Scientist: The target is a triacylglycerol lipase from the Fusarium fujikuroi species complex: MANTATKPWILAISLDHKPFLDDMFEPLMAKIRRRADFLRVEDADSAKHWLSRATPEAILITDEGLTEDQNSHVWHAVLRYVRGGGTAVVMGCFSNFVLPLSIKPFFAQAGLEWCSASYTGETFVLNDAAVDSCSAAKMVPEYSTKAQFLNNVALGDAWYVTDEESNVLSPINARAGESAVAFASVGDGKLGYIGDVNAEHGSNVAVLAMCGLL

The starting design is a 94-residue minibinder: MSKEQKIKLLRKMLKDYKAAGKPKKLIEQLTLAFMENDYPFFLDIKEDLDEETVDEVKAIVEDYAENEDEITEDEIEEAVEEVIDILVDFYENN

The two are predicted to dock like this:
């Protein structure tokens, strides 16, 4: 009997799909399609259907649609998948279009204290303390972009920090800081956030790394 | 985003929110950006604008904020249409 490894597949949940998403993120989408099967669902029923039928390698949450009350049951289903060992990454148009006051309650459902911080342009420096050495070797060590930052991100979950934060000599402690690239444990799985609004190459590589497609 | 992409999205947002009966969501997003320096999509647009255009948009959203308890859904819809028209006109001429 031949046990052929199934090509990984990625489920994108786009409950408020933006018409420009594919154009803006084409370099990322091309890289995903070379490494995985890709399926996008644009309504709540389709999202629930696929979550109940199969286990994707990772879920991409591409916009703010899951923060809306009528879609809370889909977000709960995604969180069950993540707590069971799955990976979900909040990326794409989410940071650009989410109501800032919706950020905290959205992540609170995952058991995280992440909340809205500044929207600003910064230089991101890879945080070796948060990223495994294999992934770190393939990631962009430093890049700049405009991003919606989260606050209350534990330093061990912040894949990138700012130049100012990277120069701190104090040891890592309980201090939560700002990050626009975060990846935290939720149950047995992982939940990521990409705050970049420009689809920069460094952010796209981070998405691939979070999804296990590097 | 390119200015052409911003024009297309502005028109789609207006159309979609009107069809869904949600012009209040759009005016609140504009108010966050122009009055409270929040909401990235519209902050990016605000940064493209000249001072005169920013002041035109601010006047409309300030009027909404000052009269929120009394303003009708039709008046909100008219306000968001006017703002979107101002923004699209700016991009078409600059």
């Amino acid at each position: 009997m031949a046990n052929t490894a199934t090509k990984p597949w990625i489920l994108a949940i786009s409950l408020d799909h933006k018409p420009f998403l594919d154009d803006m993120f084409e370099p990322l989408m091309a890289k995903i399609r070379r490494r995985a099967d890709f399926l996008r669902v644009e309504d709540a029923d389709s999202a629930k259907h696929w979550l109940s039928r199969a286990t994707p390698e990772a879920i991409l949450i591409t916009d703010e649609g899951l923060t809306e009350d009528q879609n809370s049951h889909v977000w709960h289903a995604v969180l069950r998948y993540v707590r069971g060992g799955g990976t979900a990454v909040v990326m794409g148009c989410f940071s650009n279009f989410v109501l800032p006051l919706s950020i905290k309650p959205f992540f609170a459902q995952a058991g995280l204290e992440w909340c809205s911080a500044s929207y600003t342009g910064e230089t991101f420096v890879l945080n070796d303390a948060a990223v495994d050495s294999c992934s770190a070797a393939k990631m962009v060590p430093e890049y700049s972009t405009k991003a919606q930052f989260l606050n209350n991100v534990a330093l061990g979950d912040a894949w990138y920090v700012t130049d100012e934060e990277s120069n701190v000599l104090s040891p890592i402690n309980a201090r939560a800081g700002e990050s626009a690239v975060a990846f935290a444990s939720v149950g047995d799985g992982k939940l990521g956030y990409i705050g970049d609004v420009n689809a920069e190459h460094g952010s796209n590589v981070a998405v691939l790394a979070m999804c296990g497609l590097l | 985003m390119s200015k052409e992409q911003k024009i297309k999205l502005l028109r789609k947002m207006l159309k979609d929110y009107k069809a869904a009966g949600k012009p209040k969501k759009l005016i609140e997003q504009l108010t966050l950006a122009f009055m409270e320096n929040d909401y990235p999509f519209f902050l990016d647009i605000k940064e493209d604008l000249d001072e005169e255009t920013v002041d035109e948009v601010k006047a409309i959203v300030e009027d909404y904020a000052e009269n929120e308890d009394e303003i009708t859904e039709d008046e909100i819809e008219e306000a968001v249409e006017e703002v979107i028209d101002i923004l699209v006109d700016f991009y078409e001429n600059n």

How does it sit?

Colleague: Binder Met1 and the first helix cover a hydrophobic patch formed by target Pro19, Phe20, Met24 and Phe97. Binder residues 38 to 41 run along target Asn96 to Pro100, while the third helix reaches target Tyr119 and Lys146. All the structures and outcomes here come from prediction, so real binding may differ.

Scientist: Is L9M/D38F a gain-of-affinity pair?

Colleague: No, predicted affinity falls sharply. Binder Leu9 nestles against target Pro19, Phe20 and Phe97, and binder Asp38 lies on target Pro100. The variant cannot be placed reliably, so whether flexible methionine or bulky phenylalanine is responsible is unclear.

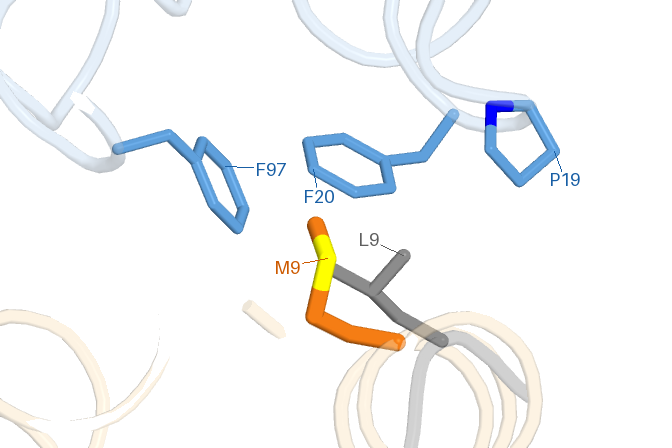
L9M on the earlier pose near target Pro19, Phe20 and Phe97, with the old side chain gray, the new one orange and target residues blue. Dashes in these pictures mark polar contacts in a single prediction; the text follows the consensus of the predictions, so the two can differ.

Scientist: I'm tempted to drop L32N/F41V from the panel. Would I miss a better binder?

Colleague: No, drop it; predicted binding declines and the pose becomes uncertain. Binder Leu32, in the second helix, only grazes the target, but binder Phe41 rests against target Asn96 and Phe97. Valine may be too short to replace that ring.

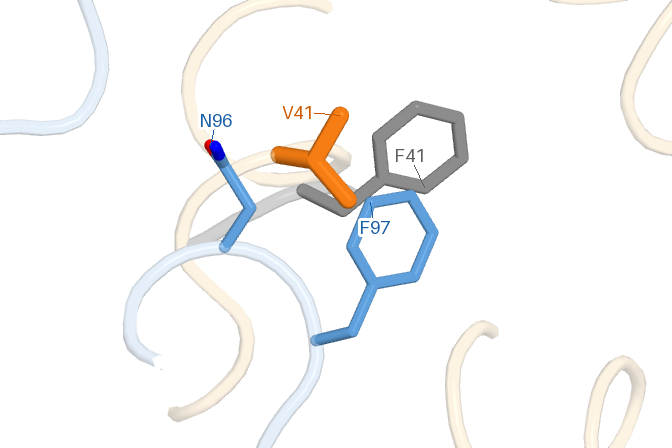
F41V beside target Asn96 and Phe97.

Scientist: I'm deciding whether to order L9N/Q29E/P40N. Does it bind better or worse than the start?

Colleague: Far better, by prediction, and it becomes the current lead. Binder Asn40, at the start of the third helix, keeps proline's contacts with target Asn96 and Tyr119 and adds hydrogen bonds to target Gln148 and the Ser95 backbone. Binder Asn9 still meets Phe20 and Phe97, Lys8 picks up Pro19, and Glu29 makes no lasting contact. Binder Tyr39 and Phe41 give up some hydrogen bonding. Asn40's amide plausibly helps, though it is not isolated.

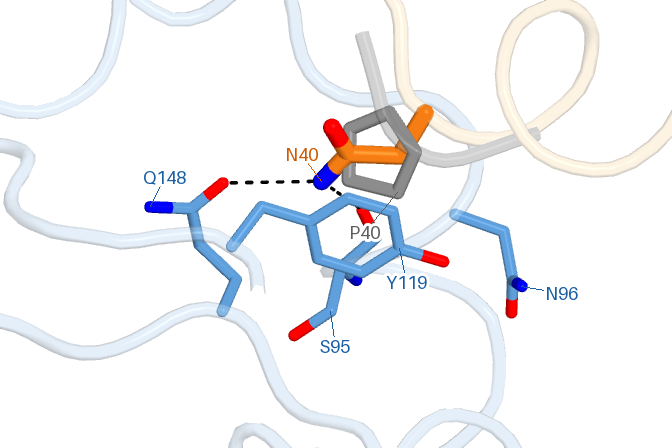
P40N among target Ser95, Asn96, Tyr119 and Gln148.

Scientist: Is binding gained or reduced with M13V/N40L/E47W?

Colleague: Greatly reduced in the model, with no dependable pose. Binder Met13 only brushes target Phe97. Leucine cannot make binder Asn40's side-chain hydrogen bonds, and tryptophan cannot keep binder Glu47's salt bridge to target Lys146. Either loss could matter.

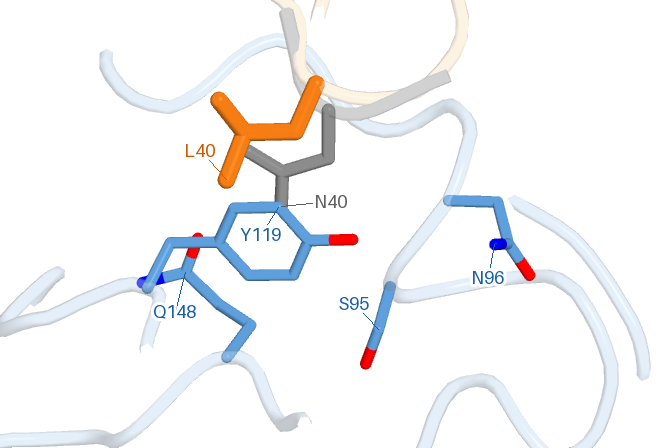
N40L on the earlier pose, with target Ser95, Asn96, Tyr119 and Gln148.

Scientist: Does N9L/N40P raise affinity?

Colleague: No, computed affinity drops steeply and the placement is unreliable. This restores the original residues facing target Phe20 and Gln148 while retaining binder Glu29. So Q29E alone does not deliver the earlier gain, which appears to need Asn9, Asn40 or both.

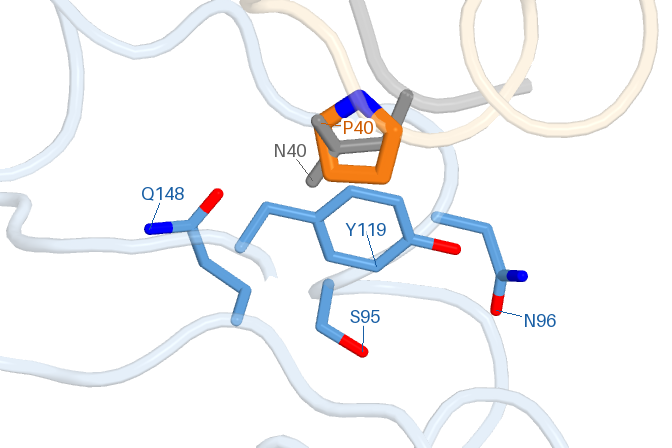
N40P near target Ser95, Asn96, Tyr119 and Gln148.

Scientist: Would dropping M1F/Q5H/D44G cost me a better binder?

Colleague: No, it is predicted to bind far worse and finds no settled position. Binder Met1 and Gln5 both touch target Phe20 in the current lead. Binder Asp44 hydrogen-bonds to target Tyr119 and pairs with Lys146; glycine can do neither and may also loosen the helix.

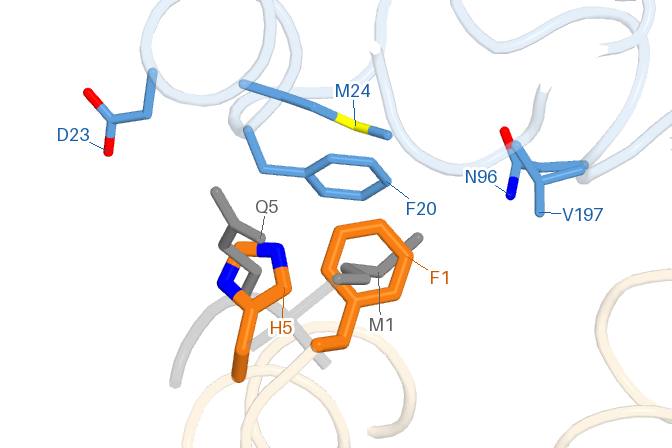
M1F and Q5H near target Phe20, Asp23, Met24, Asn96 and Val197.

Scientist: Before I order M13Q/E47R, is it better or worse than the current lead?

Colleague: Much worse, the model says, and its pose is doubtful. Glutamine puts a polar group near target Phe97, and arginine replaces binder Glu47 with a positive charge facing target Lys146. Repulsion is a reasonable suspect.

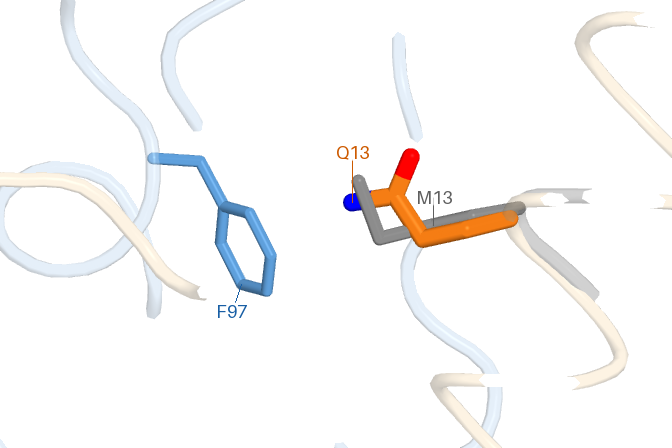
M13Q on the earlier pose, beside target Phe97.

Scientist: Does Q5Y/D38L/Y39M gain or lose binding?

Colleague: It loses heavily in the prediction. Tyrosine adds bulk by target Phe20, leucine removes the binder's charge by target Pro100, and methionine replaces the binder ring lying against target Phe97 and Leu99. Without a trustworthy pose, I cannot separate those effects.

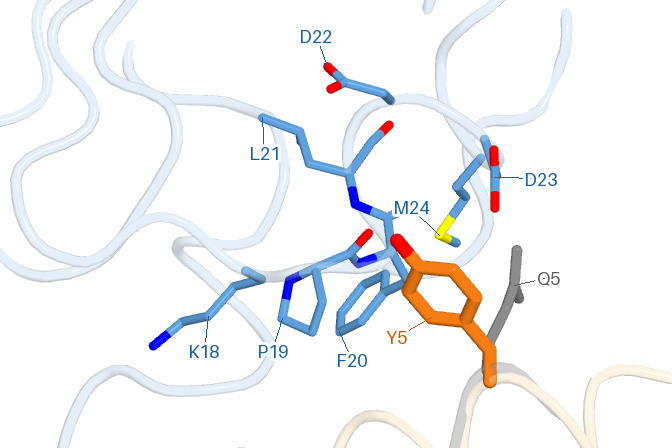
Q5Y on the earlier pose, alongside target Lys18 through Met24.

Scientist: Is D38L/N40W/F41Y a gain in affinity?

Colleague: No, modelled affinity is far lower, with no clear docking position. Tryptophan probably overfills binder Asn40's site by target Ser95 and Gln148. Tyrosine adds a hydroxyl to the binder ring against target Phe97, and D38L again appears only alongside other changes.

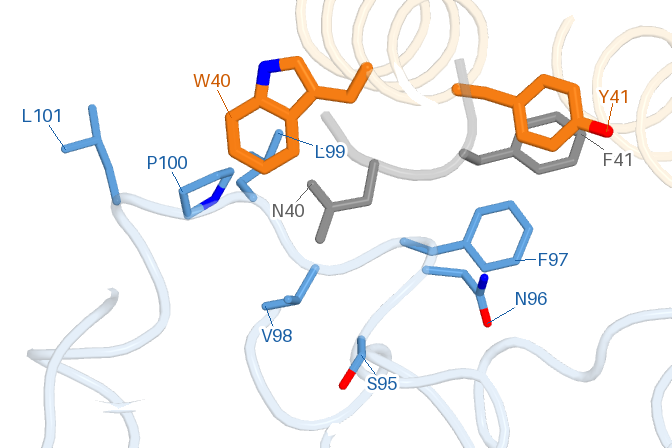
N40W and F41Y on the earlier pose, along target Ser95 through Leu101.

Scientist: Can I drop Q5M/L32K/N40D without missing an improvement?

Colleague: You can; predicted binding is far weaker and the pose unresolved. Aspartate matches binder Asn40 in size but lacks its donor group, which a backbone carbonyl at target Ser95 would need. The binder's new methionine near target Phe20 and lysine near Leu99 could also contribute.

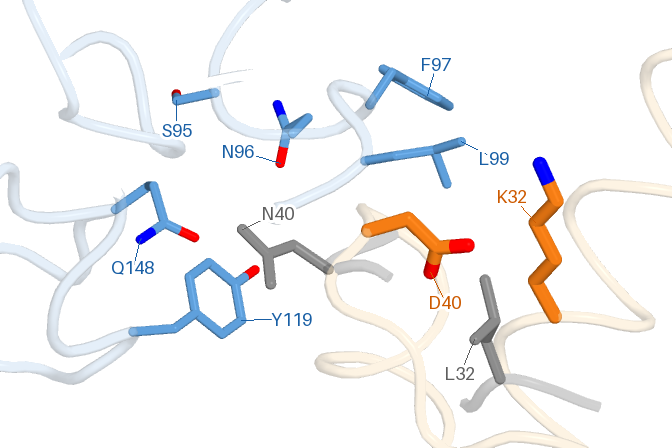
N40D and L32K with target Ser95, Asn96, Phe97, Leu99, Tyr119 and Gln148.

Scientist: If I order Q5N/N40Y, should I expect better or worse binding?

Colleague: Far worse is expected, and no convincing pose emerges. Asparagine shortens the binder's reach toward target Phe20. Tyrosine at binder position 40 can hydrogen-bond, but its hydroxyl probably sits too far out to substitute for the amide between target Ser95 and Gln148.

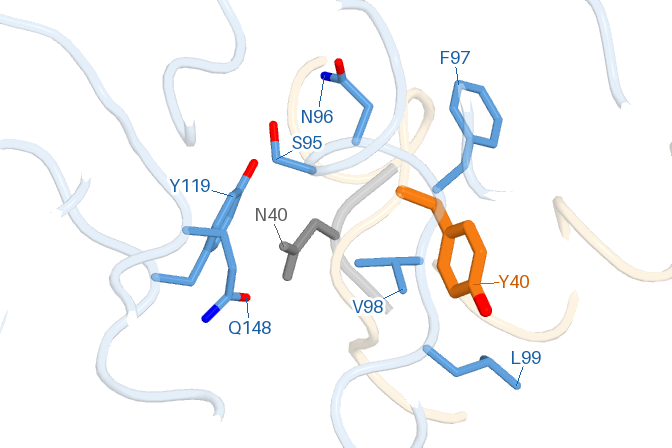
N40Y near target Ser95 through Leu99, Tyr119 and Gln148.

Scientist: Is binding gained or reduced with D38I/Y39W/N40I?

Colleague: Strongly reduced, as computed, and the placement is uncertain. This makes the binder stretch along target Asn96 to Pro100 more hydrophobic. Isoleucine forfeits Asn40's side-chain hydrogen bonds, and tryptophan may crowd target Phe97 and Leu99.

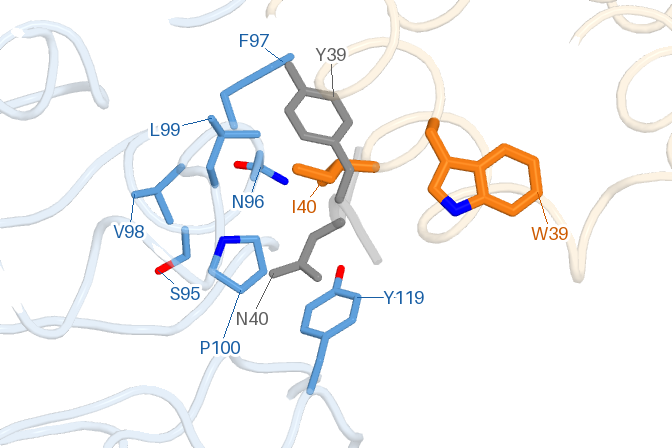
N40I and Y39W on the earlier pose, with target Ser95 through Pro100 and Tyr119.

Scientist: Does N9D/K12L/D38S improve affinity?

Colleague: No, predicted affinity is about unchanged, so the current lead stays. Binder Asp9 keeps target Phe20 but loses Phe97, Leu12 stays on Pro19, and Ser38 just skims Leu99. Binder Met1, Gln5 and Lys8 lose contacts, while Met13 gains target Phe20, binder Asp16 gains Pro19, and binder Lys25 pairs with the target's Asp16. These shifts may cancel out.

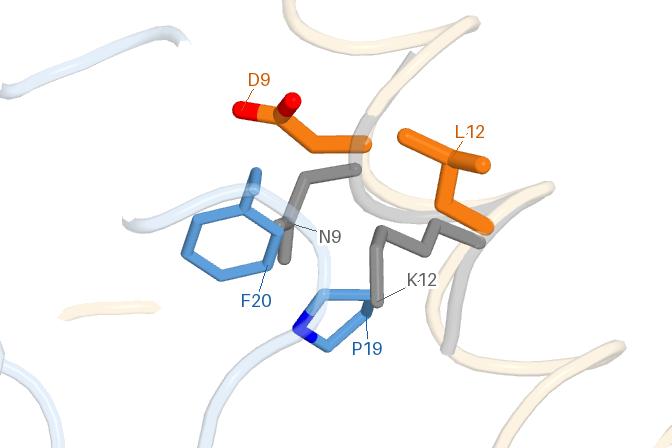
N9D and K12L by target Pro19 and Phe20, with the old binder laid onto the new pose.

Scientist: I'm tempted to drop K12A/V80A. Would I miss a better binder?

Colleague: Yes, keep it; it is predicted to bind better and becomes the current lead. Binder Ala12 still touches target Pro19, while position 80, in the fifth helix, has no steady contact before or after. Binder Met1 moves from target Phe20 to Met24 and hydrogen-bonds through its backbone to Asn198. Binder Gln5 leaves Phe20 to hydrogen-bond with target Asp23, and Lys8 trades Pro19 for a salt bridge to Asp23. The smaller residue at 12 may let the helix resettle, but an indirect effect of V80A remains possible.

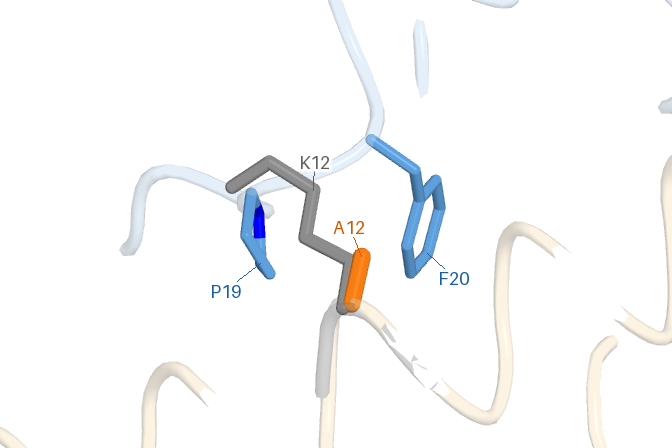
K12A by target Pro19 and Phe20, with the old binder laid onto the new pose.

Scientist: I'm considering ordering M1I/K8R/A12T. Better or worse than the current lead?

Colleague: Worse; modelled binding drops. Binder Arg8 keeps the salt bridge to target Asp23, and Thr12 still meets Pro19. Binder Ile1 touches target Met24 and Asn198 but loses the backbone hydrogen bond, and binder Lys25 comes close to the like-charged target Lys18. Both may cost something.

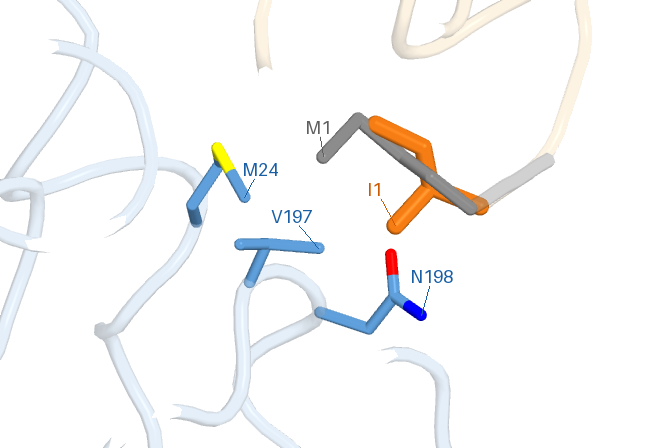
M1I near target Met24, Val197 and Asn198.

Scientist: Is binding gained or reduced with N9Y/N40H/D44W?

Colleague: Greatly reduced, by prediction, with no reliable pose. Tyrosine enlarges binder Asn9 against target Phe20 and Met24, histidine changes Asn40's hydrogen-bonding geometry, and tryptophan removes Asp44's charge by target Tyr119 and Lys146. Crowding and lost polar contacts are both plausible.

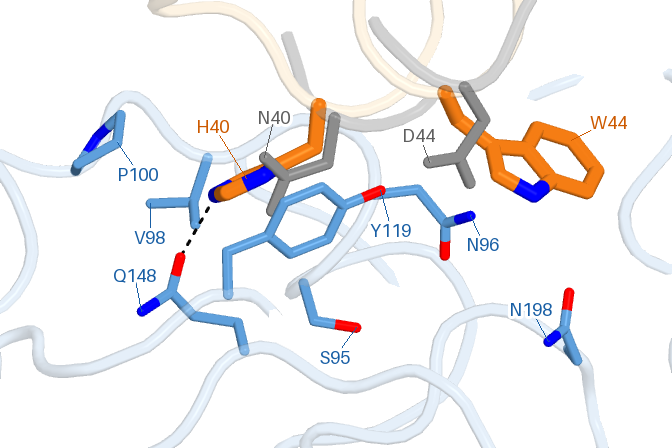
N40H and D44W with target Ser95, Asn96, Val98, Pro100, Tyr119, Gln148 and Asn198.

Scientist: Which design is best overall?

Colleague: The one carrying L9N/K12A/Q29E/P40N/V80A, which has a confidently modelled interface and far better predicted binding than the start: MSKEQKIKNLRAMLKDYKAAGKPKKLIEELTLAFMENDYNFFLDIKEDLDEETVDEVKAIVEDYAENEDEITEDEIEEAAEEVIDILVDFYENN

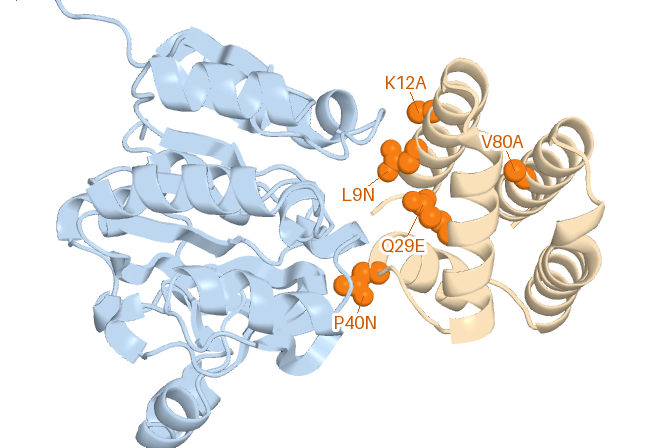
The final complex, with the target pale blue, the binder pale orange and side chains that differ from the start as orange spheres.

Scientist: What does this target want from a binder?

Colleague: The predictions favor a compact amide at binder position 40, hydrogen-bonding to target Ser95 and Gln148. Beside it, they favor aromatic Tyr39 and Phe41 against target Phe97, then acidic Asp44 and Glu47 facing target Lys146, with Asp44 also bonding to Tyr119.

Along the first helix, they favor modest side chains, Asn9 and Ala12, over target Pro19, Phe20 and Met24, with Met13 covering Phe20 and Phe97. Binder Met1 reaches target Met24 and Asn198, while Gln5 and Lys8 supply polar partners for target Asp23.

They argue against replacing Asn40, removing the acids at 44 and 47, or putting large hydrophobic residues at 38. Every design changes several positions together, so these preferences remain inferences about each individual residue.